# Side-chain replacements in an antibody Fv against a tail fibers protein

Target, a tail fibers protein or one domain of it: MIVKQMKGIKWHHNFEGGAYYRDCNDKCWYSFRNSLDKNSHIIIVDAKTNKIINYYNGEDPTMIGLFADKEMILDVYQLDDFPVDSWDEFTQREFEFVDEQVVMTKDVQVPKERTKDDIMKDLMKLKAELESLQ

Starting antibody Fv: VH: QVQLVQSGAEVKKPGSSVKVSCKASGYTFSDVVISWVRQAPGQGLEWMGRIILRYDIINYAQKFQGRVTITADKSTSTAYMELSSLRSEDTAVYYCARYDYDEDDGTETAYWGQGTTVTVSS VL: QSVLTQPPSASGTPGQRVTISCSGSSSILSFSGFNWYQQLPGTAPKLLIYDNDKRPRGVPDRFSGSKSGTSASLAISGLQSEDEADYYCAALGDGPDTLVFGGGIKLTVL

Co-folded model of the target and the binder:
Amino acid sequence: MIVKQMKGIKWHHNFEGGAYYRDCNDKCWYSFRNSLDKNSHIIIVDAKTNKIINYYNGEDPTMIGLFADKEMILDVYQLDDFPVDSWDEFTQREFEFVDEQVVMTKDVQVPKERTKDDIMKDLMKLKAELESLQ
Amino acid sequence: QVQLVQSGAEVKKPGSSVKVSCKASGYTFSDVVISWVRQAPGQGLEWMGRIILRYDIINYAQKFQGRVTITADKSTSTAYMELSSLRSEDTAVYYCARYDYDEDDGTETAYWGQGTTVTVSS
Amino acid sequence: QSVLTQPPSASGTPGQRVTISCSGSSSILSFSGFNWYQQLPGTAPKLLIYDNDKRPRGVPDRFSGSKSGTSASLAISGLQSEDEADYYCAALGDGPDTLVFGGGIKLTVL
């Protein structure tokens, strides 16, 4: 079940080198992110492909970054349930969000070759989370 | 002309806190971003954090997380930066900067305060 | 951690075109807008370029910015003696919605 959502999120402008995102109603992504509940299942969906491209269930939702290029359209959901409950389990599988349902499209335990940029992006998010705990 | 006026120089002892104010002239304080940047003697610029006044969103540089507090008072058009647990390496000039974004033409304009010297003496 | 590297100094003669570089190592910078700041001796910084290549009102068009991947450049054409200053790039930092400055580069006009 969807608890909270923000759909149609697009890059709006850069400000001091950071990126700001808004939906079609001119609502700010960061305002929505501040409303998300701790330790909940939060997914980021590429609206053009329906792929779930990111997952977060930590204590500080303000650590969630979109990092989308100017052409991407993203939907963000807070869900009351998700098939896995850790980043490691999420990265070993592929998921889509179709008709408000999570669909596991690949259950892969043997690592697939991800691009170097994909791996670096995930590592930098995890590193930032680890350092913020200090 | 838009001006940011910062509070005066301060001399502090190690372990204390400092609170620097930044008063913005102008009527549209609620639609701007206020950033804090410091510069130690002979060193480069260091970004500390910002407040996005329209949404009351605050972002801190990871290095300062837990020691810095950024606030604003919209009724007085004044932003504040407080740095706690001061040490000698916190000796620096502290700047506030105001960023305005014009959605009609996509332009960004920045205004800087004069700087506030904070000296942490042993 | 996101790090922006600038050479410590550069020089040019009046009338020349000079290019100042800013190199980032993090792939996250491909999503970043780059800003450039000028700091004259004894003064606060001034925004020269935002969002890679845009100029605030009042900044002459002889200042131009560009981005290639995770790196950025500031070009100054028609170099003038008053352009002698420190120049800083800035871009996306370690956490979401954070910023980092490069180490700065001292430009000398000979």

Antibody residues carry the prefix H: (heavy chain) or L: (light chain), and target residues have none. Numbering is sequential along each chain. All structures and outcomes here were computed rather than measured, and real binding may differ.

The site centered on the target segment H13 to R22. There, F15 lay against H:V33, H:Y99, H:Y101 and H:E108, while E16 formed a salt bridge with H:R50. Nearby, the second heavy-chain binding loop (CDR-H2) reached C28 and Y30, and light-chain loops gathered around F67. Each design was compared with the baseline, the best sequence up to that point.

## Design 1: H:Y101T/L:G33L/L:D97I

The replacements H:Y101T/L:G33L/L:D97I were expected to reduce affinity. In the baseline, H:Y101 rested against H13 and F15, L:G33 grazed N14 and G17, and L:D97 made a hydrogen bond to Y30 and a salt bridge to R33. The variant could not be placed reliably, so the lost ring, the added bulk and the lost charge were only candidate causes.

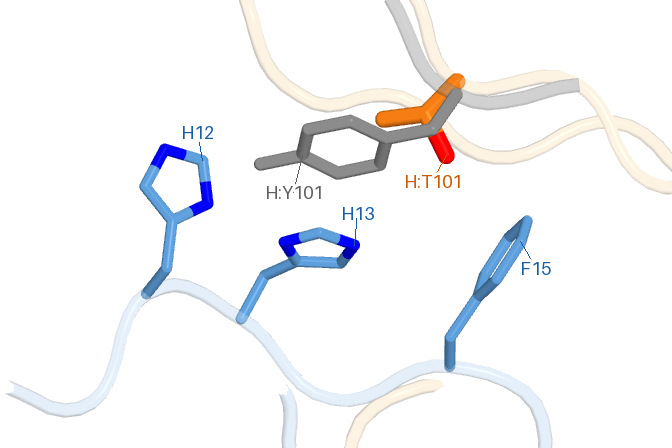
H:Y101T overlaid on the baseline pose, with the old side chain gray, the new one orange, and target H12, H13 and F15 blue. These views use one predicted model apiece and draw its polar contacts as dashes; a bond that most other predictions lack is treated as absent in the text.

## Design 2: H:E103W/L:D97I

Lower affinity was also predicted for H:E103W/L:D97I. H:E103 had paired with R22, though close to the like-charged D26, and L:D97 with R33. No dependable complex emerged, but neither tryptophan nor isoleucine can form a salt bridge, which may have outweighed any relief of repulsion from D26.

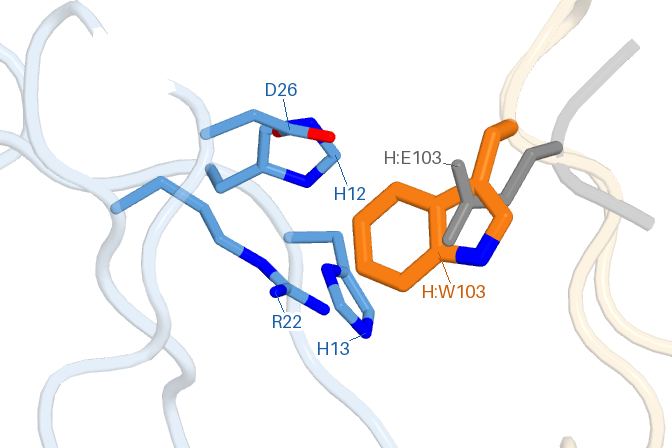
H:E103W with target H12, H13, R22 and D26.

## Design 3: H:Y101F/H:E108P

H:Y101F/H:E108P was expected to weaken binding. Both original residues touched F15, and H:Y101 also met H13; their successors' contacts were uncertain. Phenylalanine keeps the ring without its hydroxyl, whereas proline restricts the backbone and might have reshaped CDR-H3. Neither replacement was tested alone.

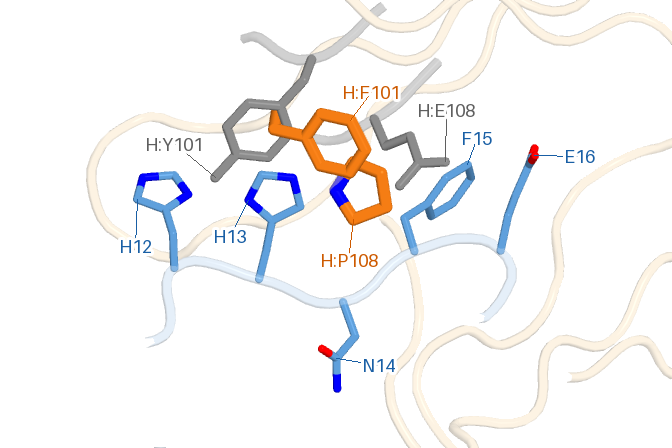
H:Y101F/H:E108P beside target residues H12 to E16.

## Design 4: H:Y101H/L:D51Y

With H:Y101H/L:D51Y, expected affinity fell. Histidine offered H13 and F15 a smaller, more polar ring, and a bulky tyrosine replaced the aspartate that hydrogen-bonded to N14. Either could have spoiled the fit, although no trustworthy pose was available to show how.

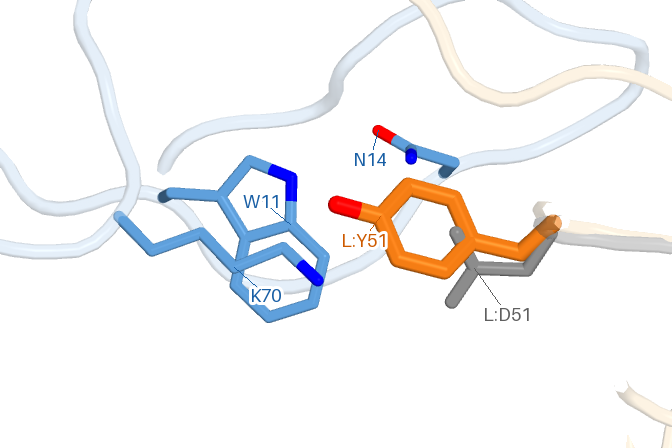
L:D51Y superimposed on the baseline pose, with target W11, N14 and K70.

## Design 5: H:E108R/L:D97N/L:L99A

The prediction for H:E108R/L:D97N/L:L99A was reduced affinity. These replacements reversed a charge beside F15, neutralized the partner of R33 and shortened a leucine lying against E16. The new arrangement was unresolved. Every design lacking L:D97 had fared worse, suggesting that its charge helped in the starting pose, but each had carried other changes.

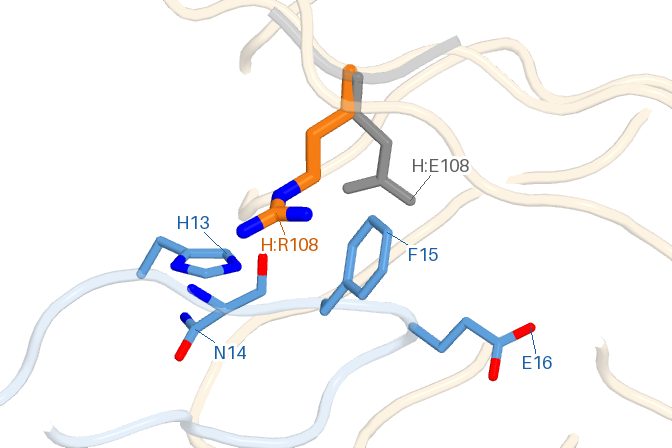
H:E108R laid onto the baseline pose near target H13 to E16.

## Design 6: H:R50F/H:I57A

H:R50F/H:I57A was expected to enhance affinity and became the baseline. The salt bridge from H:R50 to E16 gave way to packing of H:F50 against F15, G17 and Y30, a plausible setting for an aromatic ring. The smaller H:A57 kept isoleucine's contact with Y30 and also reached S31, perhaps by allowing a closer approach.

The pose shifted as well. H:S35 now hydrogen-bonded to the backbone of E16 instead of its side chain, H:Y55 gained a bond to the D26 backbone, and H:Y101 left F15. The benefit could not be assigned to either replacement alone.

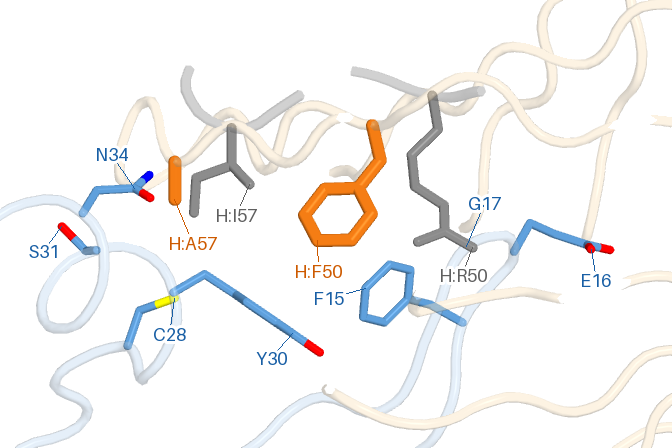
H:R50F/H:I57A with target residues including F15, E16, G17, Y30 and S31.

## Design 7: H:F50Y/H:Y55L/L:P96T

A large loss of affinity was predicted for H:F50Y/H:Y55L/L:P96T. H:Y55 had lain against C28 and hydrogen-bonded to Y20 and the D26 backbone, bonds that a leucine side chain cannot make. The other replacements added a hydroxyl to the ring near F15 and Y30 and removed a rigid proline beside M63. Without a credible pose, the cause stayed open.

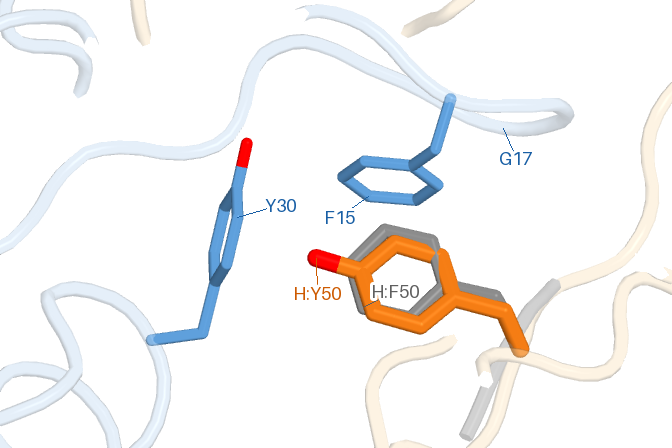
H:F50Y overlaid on the baseline pose, with target F15, G17 and Y30.

## Design 8: L:D94F/L:T98S

L:D94F/L:T98S was expected to reduce affinity. In the baseline, L:D94 nestled among Y21, Y30, G65 and L66, hydrogen-bonding to W29, to the backbones of L66 and F67, and through its own backbone to R33. Phenylalanine instead leaned on F67 and made a backbone bond with G65.

L:S98 kept threonine's hydrogen bond to the G17 backbone but lost its contact with Y30, while H:S35 and H:A110 parted from E16. These losses apparently outweighed the gains, which included a bond from H:Y55 to D26.

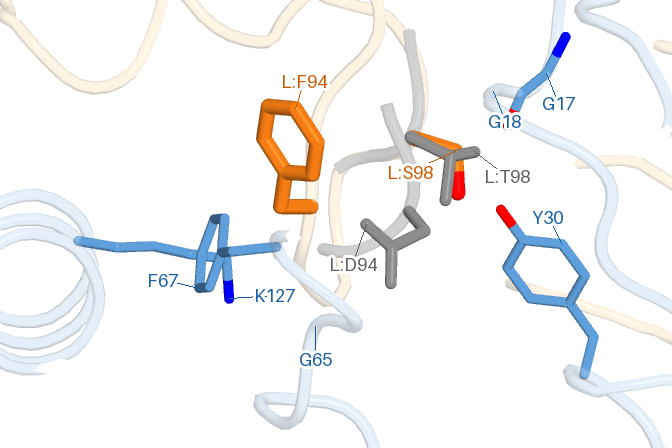
L:D94F/L:T98S near target G17, Y30, G65 and F67, with the old binder laid onto the new pose.

## Design 9: L:L92W/L:D94M

Predicted affinity dropped sharply with L:L92W/L:D94M. L:L92 had fitted against N14, F15 and G18, where tryptophan may have been too large, and methionine could not reproduce the side-chain hydrogen bonds of L:D94. Both explanations remained tentative because the variant's position was uncertain.

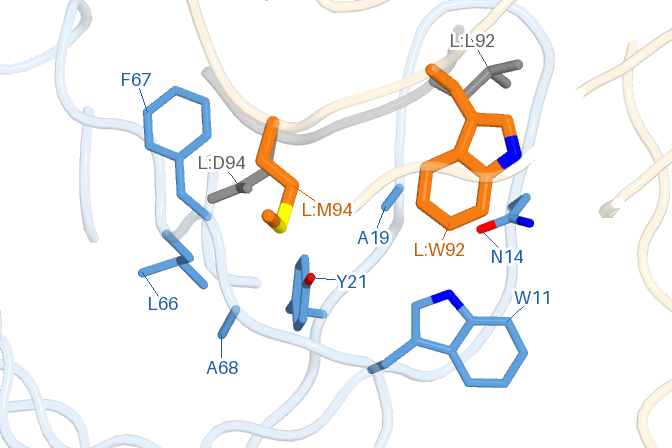
L:L92W/L:D94M with target residues including N14, Y21, L66 and F67.

## Design 10: L:P96G/L:L99V

L:P96G/L:L99V was expected to reduce affinity greatly. The proline had touched M63, and the leucine E16 and G17. No reliable structure resulted, but glycine could have loosened CDR-L3 while the shorter valine offered less reach.

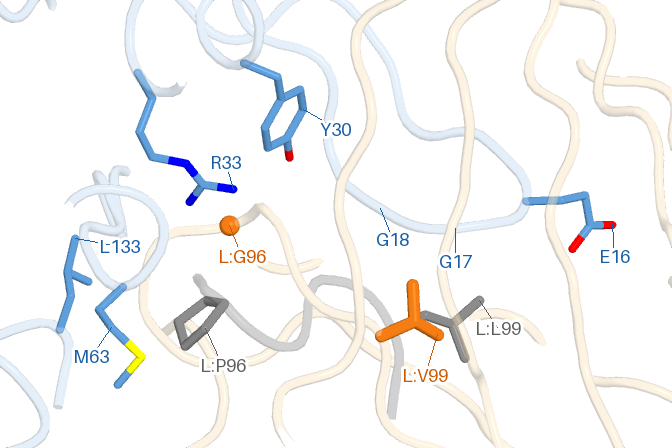
L:P96G/L:L99V superimposed on the baseline pose near target E16, G17, Y30 and M63.

## Design 11: H:F50R/L:P56L/L:D94F

H:F50R/L:P56L/L:D94F was expected to enhance affinity greatly and became the baseline, with H:I57A retained. The restored H:R50 hydrogen-bonded to the G17 backbone, in place of phenylalanine's packing against F15, G17 and Y30. L:L56 reached F15, whereas proline had made no lasting contact. L:F94 gave up aspartate's side-chain bonds, kept the backbone bond to R33 and settled against F67. Elsewhere, L:D51 gained packing against N14, H:S35 released E16, and H:Y99 lost a bond to the N14 backbone.

Added hydrophobic cover for F15 and F67 was a plausible explanation. Yet L:D94F had also appeared in the unfavorable design 8, so either its value depended on context or the other replacements supplied the gain.

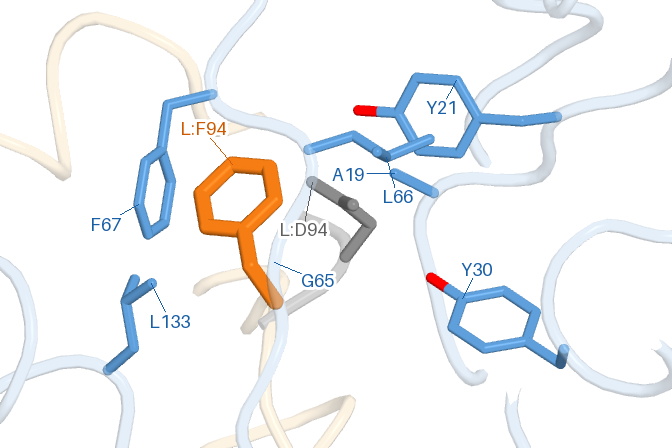
L:D94F with target residues including Y21, Y30, G65, L66 and F67.

## Design 12: L:T98S/L:L99S

Much weaker binding was predicted for L:T98S/L:L99S. L:T98 had bonded to the G17 backbone and touched Y30, but serine held neither contact. L:S99 gained a bond to the backbone of E16, a residue that leucine had only brushed.

The pose moved, restoring the starting contacts of H:S35 and H:R50 with E16 and of H:Y101 with F15, while L:Y37 lost packing against E16 and L:L92 against N14. As in design 8, L:S98 failed to reach Y30, hinting that threonine's methyl group mattered.

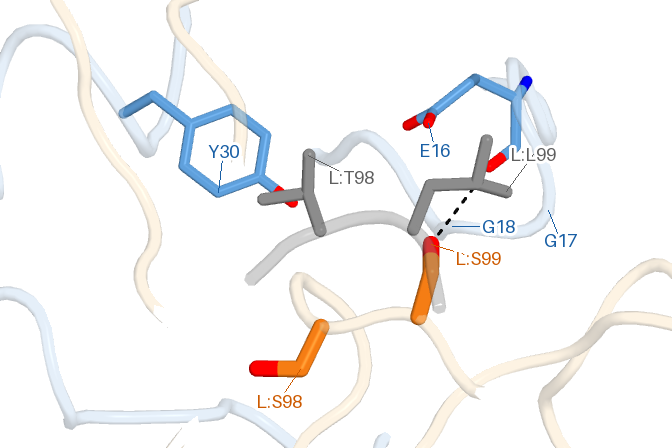
L:T98S/L:L99S with target E16, G17, G18 and Y30.

## Design 13: H:I52F/H:Y99M/L:I28Y

For H:I52F/H:Y99M/L:I28Y, the expected reduction in affinity was large. The isoleucines had met Y20 and F67, respectively, where aromatic rings may have caused crowding. Methionine removed the broad ring that H:Y99 presented to F15 and E16. The modelled complex was too uncertain to separate these effects.

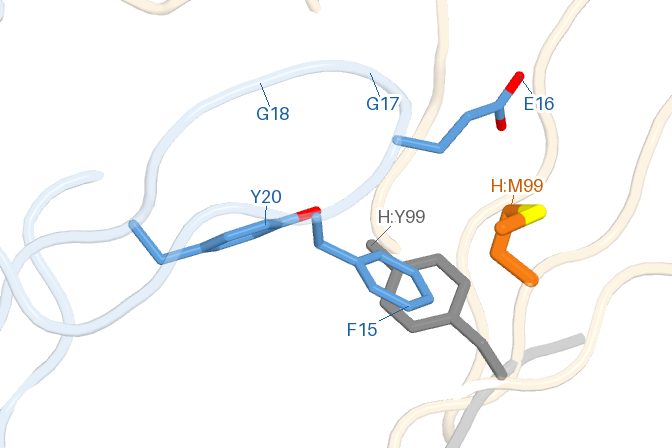
H:Y99M with target F15 to G18 and Y20.

## Design 14: L:S26N/L:S27H/L:N35L

L:S26N/L:S27H/L:N35L was expected to lower affinity substantially. The first two positions had no stable target contact before or after. L:L35 pressed against E16, whereas asparagine had only skimmed F15 and E16. In the shifted pose, H:R50 met F15 and L:D97 bonded to Y30, but L:F31 left F67 and A68, and L:L92 left N14. A nonpolar group beside glutamate, or an altered CDR-L1 shape, may have been responsible.

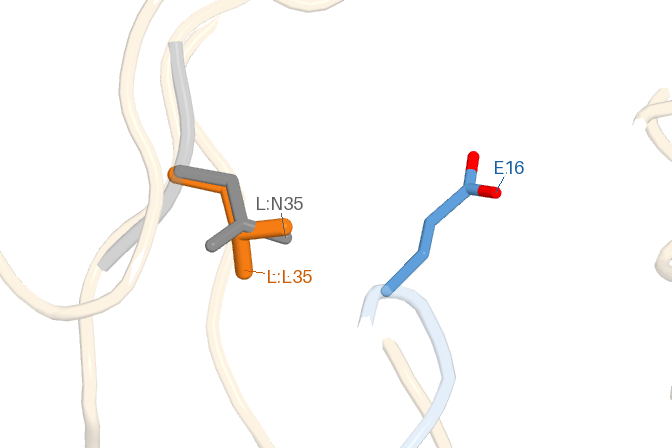
L:N35L beside target E16, with the old binder laid onto the new pose.

## Design 15: H:A57G/H:I58L/L:T98E

A steep fall in predicted affinity accompanied H:A57G/H:I58L/L:T98E. Glycine removed the methyl group beside Y30 and S31, and glutamate put a long, charged chain where threonine had fitted against G17 and Y30. H:I58 had bonded to N34 through its backbone, which leucine could in principle also do. The new contacts could not be established.

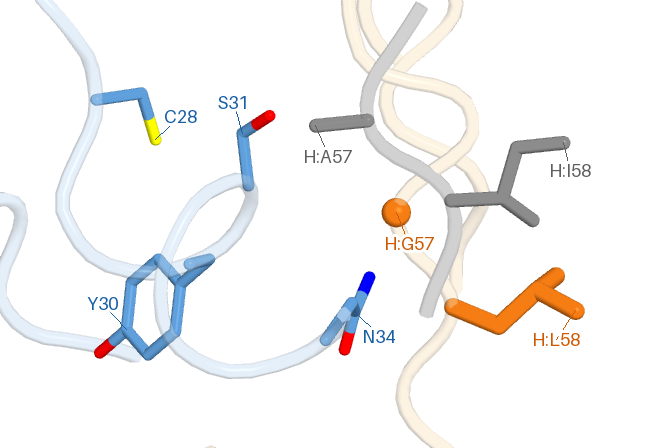
H:A57G/H:I58L with target C28, Y30, S31 and N34.

## Design 16: H:Y99F/L:F94M/L:P96L

H:Y99F/L:F94M/L:P96L was expected to reduce affinity severely. It removed the hydroxyl from the tyrosine beside F15 and E16, the ring against F67, and the proline against T62 and M63. No convincing pose emerged, though a change in CDR-L3 shape might have disturbed that loop's backbone bonds to R33.

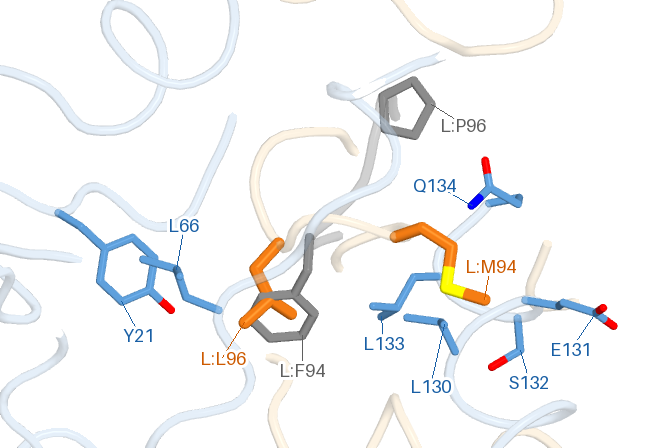
L:F94M/L:P96L overlaid on the baseline pose, with target Y21, L66 and L130 to Q134.

## The final design and what the target favored

Design 11 was the best overall: VH: QVQLVQSGAEVKKPGSSVKVSCKASGYTFSDVVISWVRQAPGQGLEWMGRIILRYDAINYAQKFQGRVTITADKSTSTAYMELSSLRSEDTAVYYCARYDYDEDDGTETAYWGQGTTVTVSS VL: QSVLTQPPSASGTPGQRVTISCSGSSSILSFSGFNWYQQLPGTAPKLLIYDNDKRLRGVPDRFSGSKSGTSASLAISGLQSEDEADYYCAALGFGPDTLVFGGGIKLTVL

It differed from the start by H:I57A/L:P56L/L:D94F and was expected to have much higher affinity, although its interface was predicted with only moderate confidence.

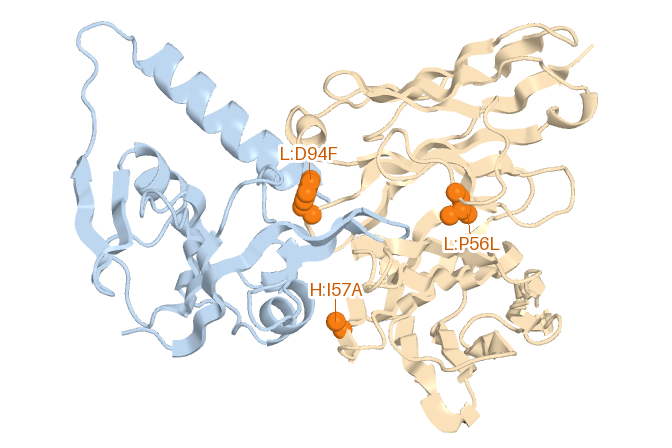
The final complex, with the target pale blue, the binder pale orange and the side chains of H:I57A/L:P56L/L:D94F as orange spheres.

The predictions favored hydrophobic and aromatic cover for the target's rings. F15 was met by H:Y99, L:Y50 and L:L56, along with H:E108; F67 by L:I28, L:F31 and L:F94; and Y20 by H:I52. Beside Y30, the preferred residues were small and methyl-bearing: H:A57 and L:T98.

Polar partners completed the modelled interface. H:R54, H:E103 and L:D51 supplied charges opposite to D26, R22 and K70, respectively. Hydrogen bonds joined L:D51 to N14, L:Y37 to E16, H:Y55 to the D26 backbone, and H:R50 and L:T98 to the G17 backbone. The backbones of L:F94 and L:G95 engaged R33, and that of H:I58 engaged N34, so loop shape probably mattered too.

The predictions disfavored designs that replaced L:P96, L:T98 or the tyrosines H:Y55, H:Y99 and H:Y101, shortened L:L99, or put large rings at H:I52, H:E103, L:I28, L:D51 or L:L92. Because every design combined replacements, these preferences were better supported for the combinations than for any single residue.